Tuning a nanobody against the toxin CcdB

Target, the bacterial toxin CcdB: MLRRSGAERRCARKHVYPNPSKTSKAHYPYLVNIQSPLLTDLATRLVIPLGKRSAFGGQAMQGVTPEIAFDGEELLLLTPQISSVSEKHLKNPAGSLAHLRDQIVGALDLAITGI

Starting nanobody: QVQLQESGGGLVQAGGSLRLSCAASEHTDSIVAVGWFRQAPGKEREFVAAIQFFGDRTYYADSVKGRFTISRDNAKRTQYLQMSSLKPEDTAVYYCAASELGLGPTSEEEYDYWGQGTQVTVSS

A model of the two together, with the target as the first chain:
């Protein structure tokens, strides 16, 4: 319905949310919503955790788990831990990684296809 | 509101098998993980098994690995816990649970909906 007027604004996606999980937030302080804007009517969102370097630095794989700077902290995009969460738990975004879209997509491509 | 209903509990001899079932009362597109917990008399409730819907990733407590299997039948909105090689220490009330947040599937506080529980008694 809003195809033409909404296309340019889709580039601002990749919102970062505080991790709502009380048990996992100690190691994964944030989640990145990577859901396509074409799927916003779904009740769930695809997310990738941003993990603390102190917890996951020894498991980093070049290209697959790139280092991401967010809110003054160096974190890892833990692409192999991609998950699904209910959209109702993703409130009040803390920021955006839209400027790193190509890097995020590249990490997903590498994790899925190996190329 | 999702309501969960367990079935399949009962009395069984050590070494035997049981299959627990958990049916959801209605569809909800927001459930992303389901699991089983158990509580023995005088003990705190503990994690048993879980399955995350994305990727069908499964998790098991060390005490049940190799003996219990969690699964889903999407068409029936039902999850199952197949229990084999049962031991007296498996005696407990078993609860099914469902989560809208799949990142901590082994922690009971991550689960939004709970069944009433079903008793499993393993005699020696």
């Amino acid at each position: 319905m809003l195809r033409r007027s909404g296309a340019e604004r889709r580039c601002a996606r990749k919102h970062v949310y505080p991790n709502p999980s009380k048990t996992s937030k100690a190691h994964y302080p944030y989640l990145v919503n990577i859901q396509s804007p074409l799927l916003t009517d779904l009740a769930t969102r695809l997310v990738i955790p941003l993990g603390k370097r102190s917890a996951f630095g020894g498991q980093a794989m070049q290209g697959v788990t790139p280092e991401i700077a967010f809110d003054g902290e160096e974190l890892l995009l833990l692409t192999p831990q991609i998950s699904s969460v209910s959209e109702k738990h993703l409130k009040n975004p803390a920021g955006s990684l839209a400027h790193l879209r190509d890097q995020i997509v590249g990490a997903l491509d590498l994790a899925i296809t190996g190329i | 509101q999702v309501q969960l209903q367990e079935s399949g509990g009962g009395l069984v001899q050590a070494g035997g098998s049981l299959r627990l079932s958990c049916a959801a009362s209605e569809h909800t597109d927001s459930i992303v993980a389901v699991g089983w917990f158990r509580q023995a008399p005088g003990k705190e409730r503990e994690f048993v098994a879980a399955i995350q819907f994305f990727g069908d990733r499964t998790y098991y407590a060390d005490s049940v690995k190799g003996r219990f299997t969690i699964s889903r039948d999407n068409a029936k909105r039902t999850q199952y816990l197949q229990m084999s090689s049962l031991k007296p220490e498996d005696t407990a009330v078993y609860y099914c649970a469902a989560s809208e947040l799949g990142l901590g599937p082994t922690s009971e506080e991550e689960y939004d909906y709970w069944g009433q529980g079903t008793q499993v008694t393993v005699s020696s």

The site combines target strand residues, including L31, T44, L46 and S83 to S86, with loops at N19 to S24 and P80 to I82, and helical K88 and H89. Numbering is sequential along each chain, not by an antibody scheme. Changes are always in the binder, and the starting nanobody is the first running best. All structures and binding effects here are computed, not measured.

Q: D29K alters a CDR1 residue grazing target A43 and T44, and L103Y a CDR3 leucine packed against target L31 and V85. Is the predicted result a gain, a loss or neutral?

A: A large loss. The variant cannot be placed reliably. Tyrosine may be too bulky for the leucine's hydrophobic spot, though the charge reversal could also matter.

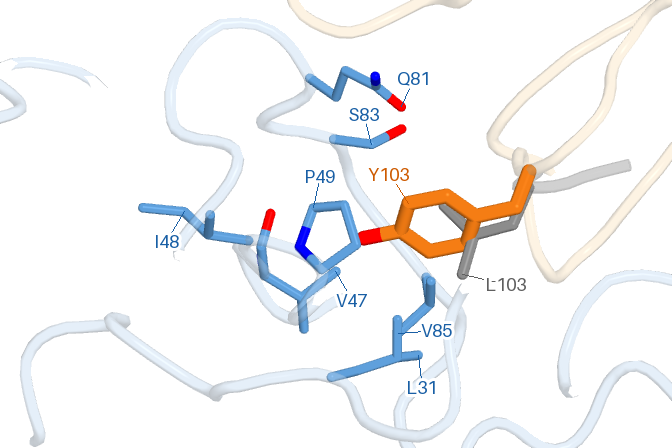
L103Y near target L31 and V85, with the old side chain gray, the new one orange and the target blue. In every panel, a dashed line is a polar contact in that particular model; the text counts only contacts that most of the models share.

Q: In CDR3, E100 pairs backbones with target S86 and forms a salt bridge with K88, while E109 rests on target T23. Is predicted binding lost with E100S and E109T?

A: Yes, it declines, and the pose is uncertain. Serine cannot make the salt bridge, which may contribute.

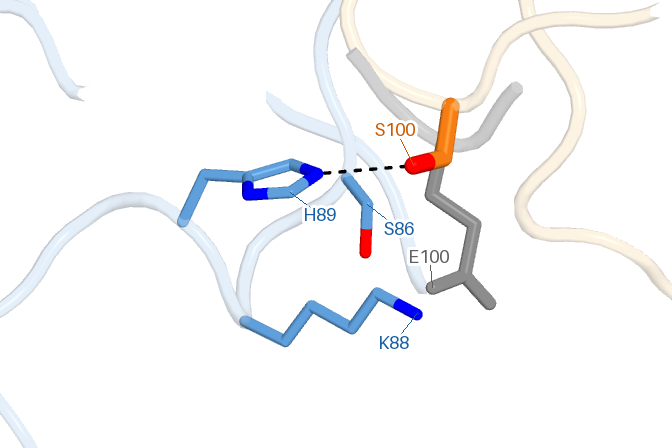
E100S beside target S86, K88 and H89.

Q: Binder D29 grazes target A43 and T44, G102 has no lasting contact, and E109 leans on target T23. Would D29N, G102Y and E109P be a predicted gain or loss?

A: A loss, with no trustworthy pose. Removing a glycine and adding a proline could both restrict the shape of CDR3.

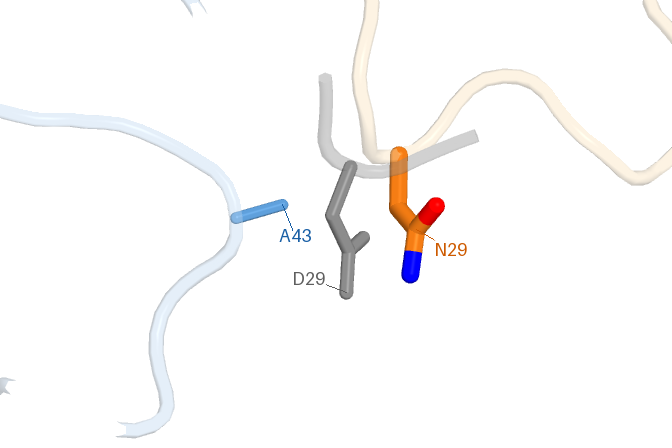
D29N near target A43, overlaid on the earlier design's pose.

Q: Binder S30 brushes target A43, T44 and S86, R57 in CDR2 hydrogen-bonds to the backbone of target P80 and I82, and E109 meets target T23. Are S30T, R57L and E109R predicted to improve on the running best?

A: No, they are a step backward, and the placement is unclear. Leucine cannot supply arginine's hydrogen bonds, and arginine at 109 may sit poorly near target K22.

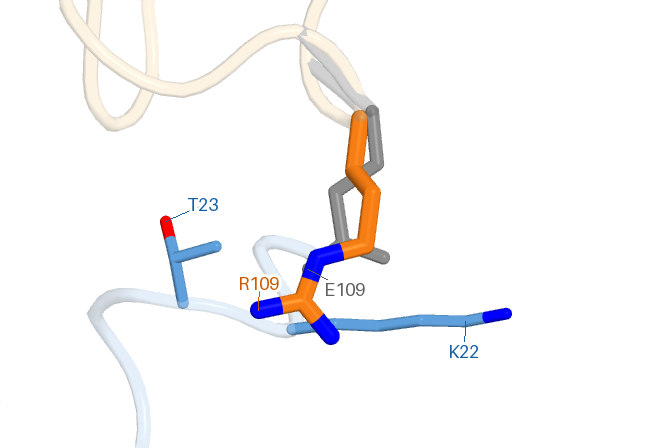
E109R near target K22 and T23, overlaid on the earlier design's pose.

Q: In CDR3, L101 packs against target P20, S21 and V85, while S107 and E109 touch target T23. Is the L101N, S107D, E109L variant predicted to be the better binder?

A: No, it is predicted worse, without a dependable pose. Polar asparagine probably suits proline and valine neighbors poorly, but it is one change among three.

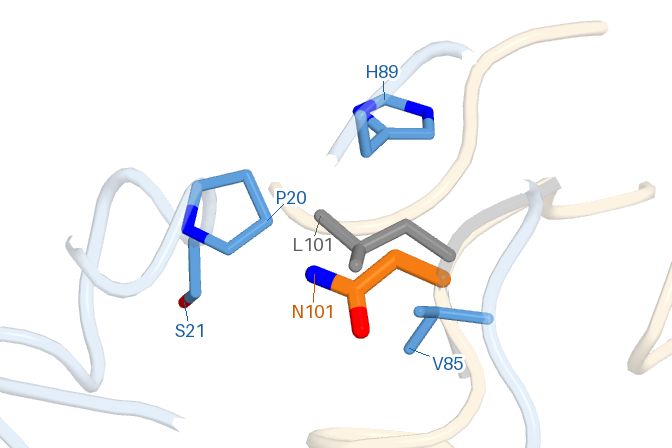
L101N among target P20, S21, V85 and H89.

Q: V32 in CDR1 sits against target T44, S84 and V85, and E110 in CDR3 hydrogen-bonds to target S21, T23 and the K22 backbone. Does the V32N, E110Q variant retain less predicted affinity?

A: Yes, far less, and no clear pose emerges. Asparagine makes a hydrophobic contact polar, and glutamine gives up a charge that probably suits this loop's hydrogen-bond donors.

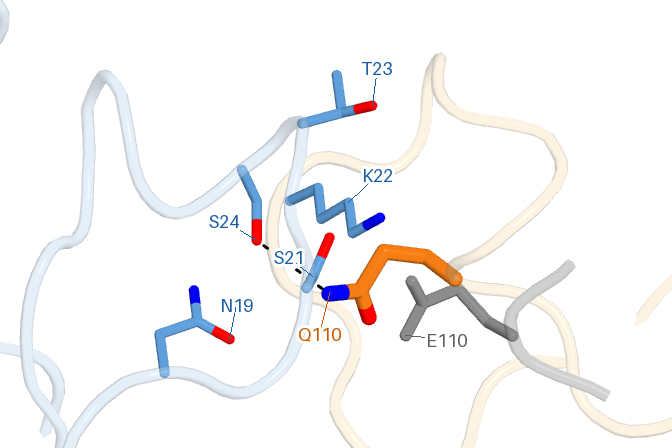
E110Q beside target S21, K22 and T23.

Q: Binder D29 skims target A43 and T44, P105 in CDR3 makes no stable contact, and S107 touches target T23. How would you label D29S, P105V and S107A: predicted gain, loss or neutral?

A: Neutral, so the starting nanobody stays. All three positions keep their roles, while binder L103 adds packing on target S21, and E110 on T23. The hydroxyl at 107 seems dispensable.

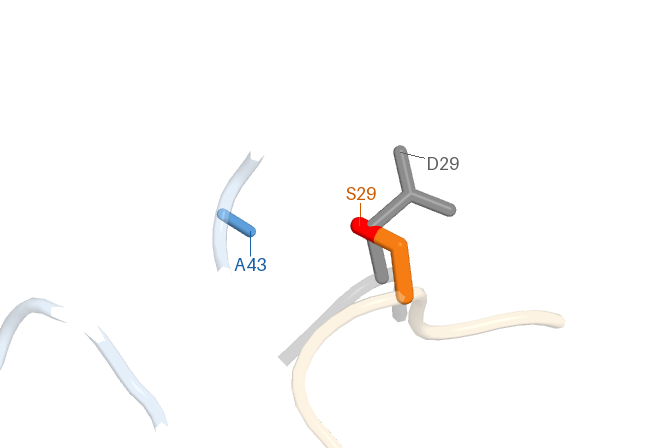
D29S near target A43.

Q: Binder S30 brushes target A43, T44 and S86, L103 packs against target L31 and V85, and T106 has no regular partner. Is predicted binding lost with S30G, L103F and T106S?

A: Yes, it falls, and the pose is unresolved. Phenylalanine lacks tyrosine's hydroxyl, so if position 103 is responsible, the ring itself may be the trouble.

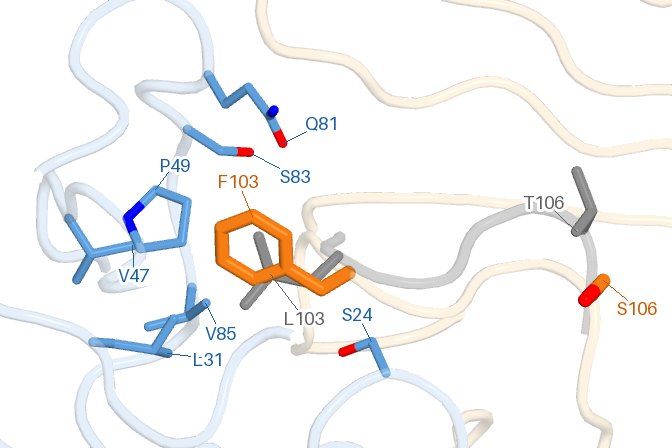
L103F and T106S with target S24, L31 and V85.

Q: Binder L101 contacts target P20, S21 and V85, L103 contacts target L31 and V85, and Y113 grazes target K88. Would L101G, L103F and Y113V be a gain or a loss in the model?

A: A large loss, with no reliable placement. Deleting one leucine side chain and enlarging the other probably disrupts their shared packing around target V85.

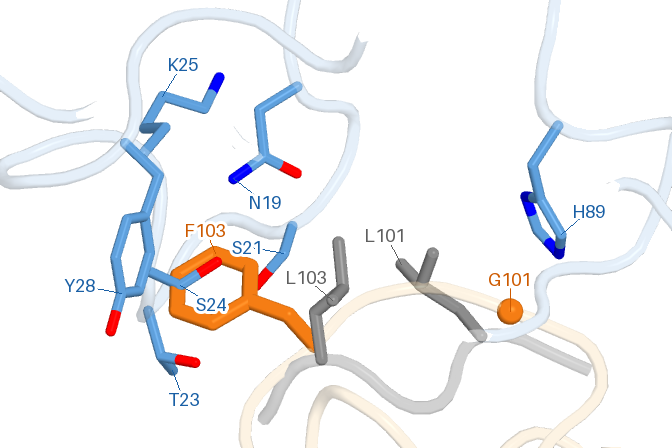
L103F and L101G near target S21, Y28 and H89, overlaid on the earlier design's pose.

Q: Binder V32 rests on target T44, S84 and V85, and Y113 lightly touches target K88. Are V32A and Y113H predicted to be an improvement?

A: No, a step backward, with an uncertain pose. Alanine may leave valine's space underfilled, although the histidine could share the blame.

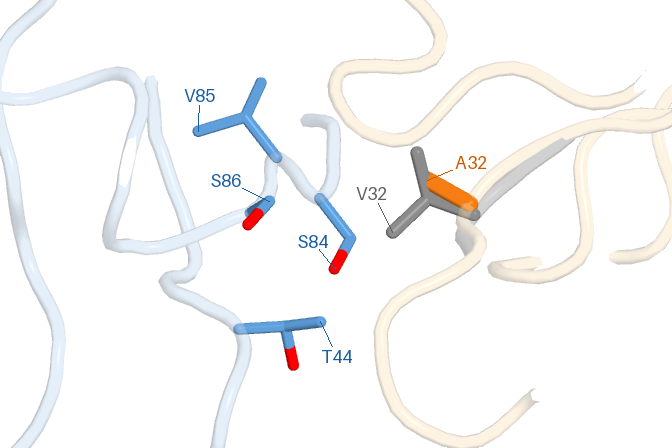
V32A beside target T44, S84 and V85, overlaid on the earlier design's pose.

Q: Binder D29 grazes target A43 and T44, L103 lies against target L31 and V85, and S107 meets target T23. Is the D29I, L103Y, S107H variant predicted to bind better?

A: No, worse, and it has no convincing pose. A ring at 103 again accompanies a decline, and histidine may crowd target T23.

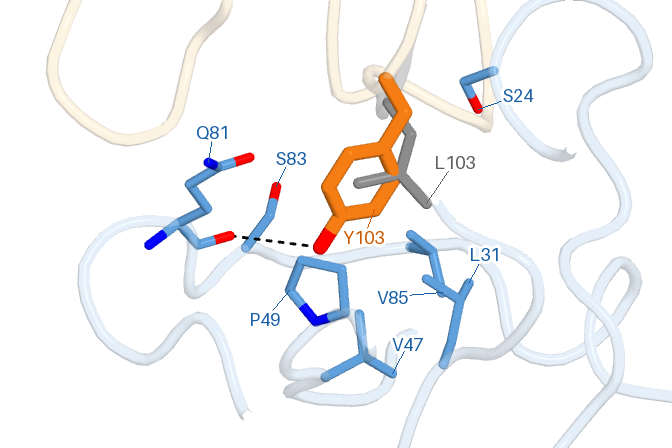
L103Y among target L31, P49, S83 and V85.

Q: D56 in CDR2 makes no lasting contact, and L101 packs against target P20, S21 and V85. Does the D56G, L101I variant retain less predicted affinity?

A: No, it holds far more and becomes the running best. Binder I101 keeps target P20 and S21 and trades V85 for H89. Binder E100 gains a hydrogen bond to target H89, while R57 loses its bond to I82. Isoleucine's branching may fit better here, and G56, still without contacts, may relax CDR2. Their effects cannot be separated.

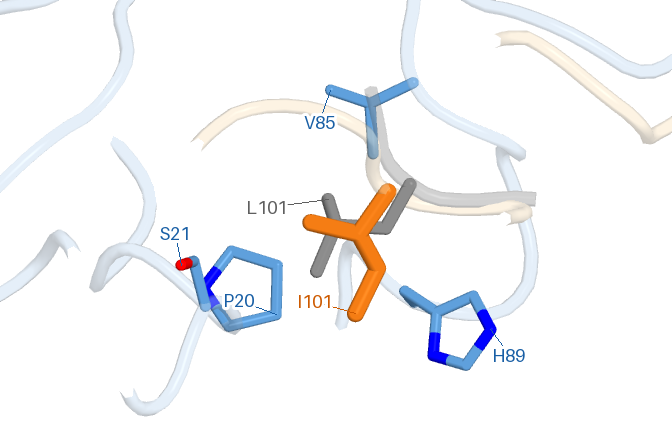
L101I among target P20, S21, V85 and H89.

Q: Binder T28 and G55 have no stable contacts, and S30 skims target A43, T44, S86 and K88. Are T28N, S30G and G55L a predicted gain, loss or neutral?

A: A gain, and all three are carried forward. Binder N28 stays clear, G30 no longer reaches target K88, and L55 grazes target I82. Binder R57 bonds to the backbone of both P80 and I82 again, though F54 leaves target S83. Leucine may help settle CDR2 beside hydrophobic I82.

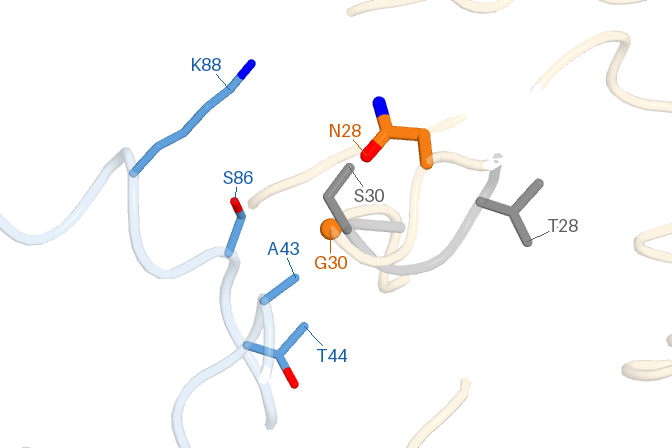
S30G and T28N near target A43, T44, S86 and K88.

Q: Binder L55 grazes target I82, L103 packs against target S21, L31 and V85, and S107 touches target T23. Is predicted binding lost with L55D, L103W and S107G?

A: Yes, it drops sharply. Binder D55 and G107 lose contact, and W103 shifts to target N19, Y28 and P49. New contacts form with target S83 and S84, but binder V32 loses packing on V85, F54 on S84 and E100 on K88. The large ring may pry its neighbors out of place.

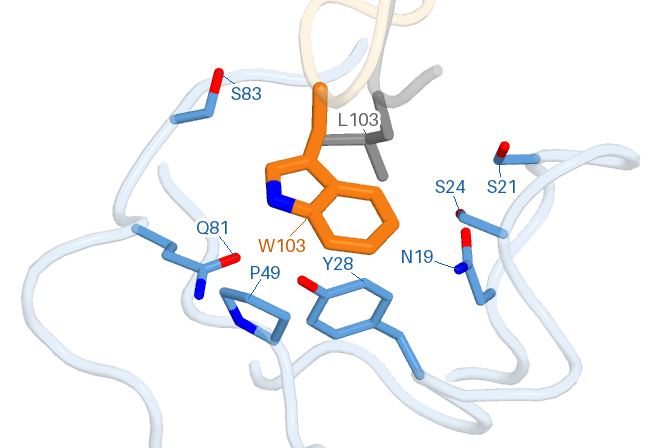
L103W among target N19, Y28 and P49.

Q: Q52 in CDR2 and P105 lack consistent contacts, and S107 rests on target T23. Would Q52E, P105V and S107A be a predicted gain or loss?

A: A gain, giving a new running best. Binder E52 and V105 stay clear, and A107 keeps target T23. Binder G102 pairs backbones with target S84, E110 packs on S21, and L103 gains S83 but loses V85, while F54 leaves S84. P105V and S107A were neutral alongside D29S, so Q52E or the altered background may matter. Direct contacts do not explain it.

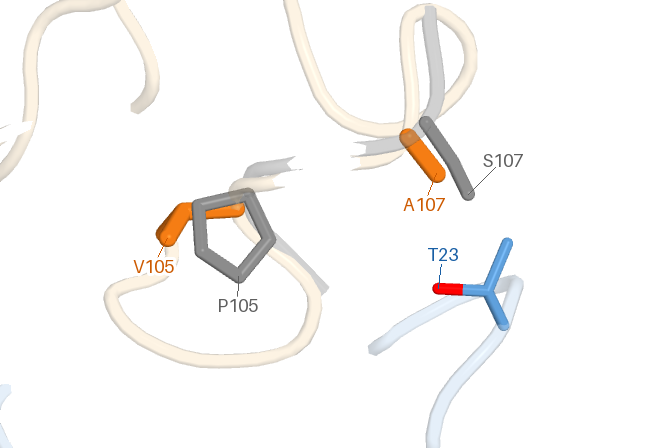
S107A and P105V near target T23.

Q: Binder E100 engages target S86, K88 and H89, L103 packs against target L31 and S83, and E109 brushes target K22 and T23. Are E100Q, L103F and E109L predicted to improve on the running best?

A: No, they are a big step backward. Binder Q100 keeps target S86 and H89 but loses K88 and the salt bridge. Binder F103 touches target N19, S21, L31 and V85, and L109 packs on T23. The added packing apparently cannot offset the lost charge pair or a poorly fitting ring.

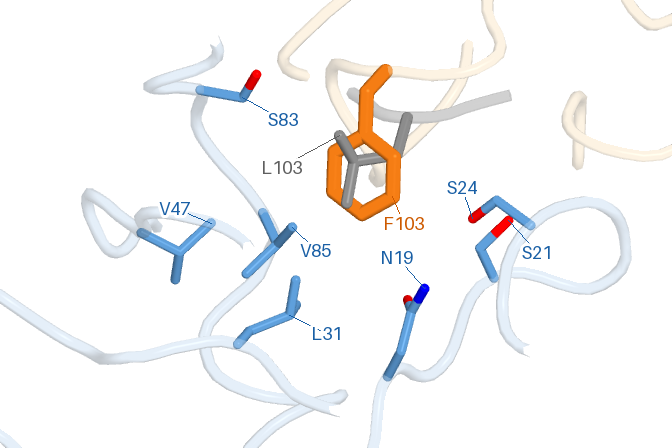
L103F among target N19, S21, L31 and V85.

The overall best carries T28N, S30G, Q52E, G55L, D56G, L101I, P105V and S107A. It is predicted to bind far better than the start, with a confidently modelled interface.

Final nanobody: QVQLQESGGGLVQAGGSLRLSCAASEHNDGIVAVGWFRQAPGKEREFVAAIEFFLGRTYYADSVKGRFTISRDNAKRTQYLQMSSLKPEDTAVYYCAASEIGLGVTAEEEYDYWGQGTQVTVSS

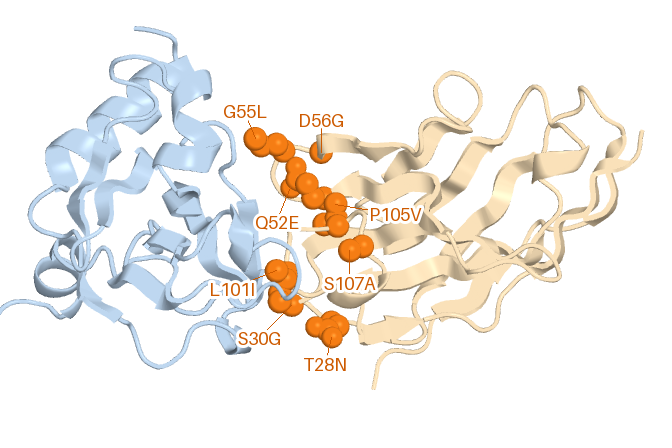
The final complex, with the target pale blue, the binder pale orange and changed side chains as orange spheres.

The predictions favor branched hydrophobic binder residues: V32 against target T44, S84 and V85, I101 against P20, S21 and H89, and L103 against L31 and S83. Binder F54 covers target L46 and I82, while R57 bonds to the nearby backbone. Glutamates suit position 100, facing target K88 and H89, and position 110, facing S21 to T23. The backbone of binder E100 and G102 pairs with target S86 and S84, and a small side chain suffices at 107.

The predictions disfavor rings at 103, polar or tiny residues at 32 and 101, and replacing R57, E100, E109 or E110. Because changes always came in groups, each preference is an inference, and the recurring decline with rings at 103 is among the best supported.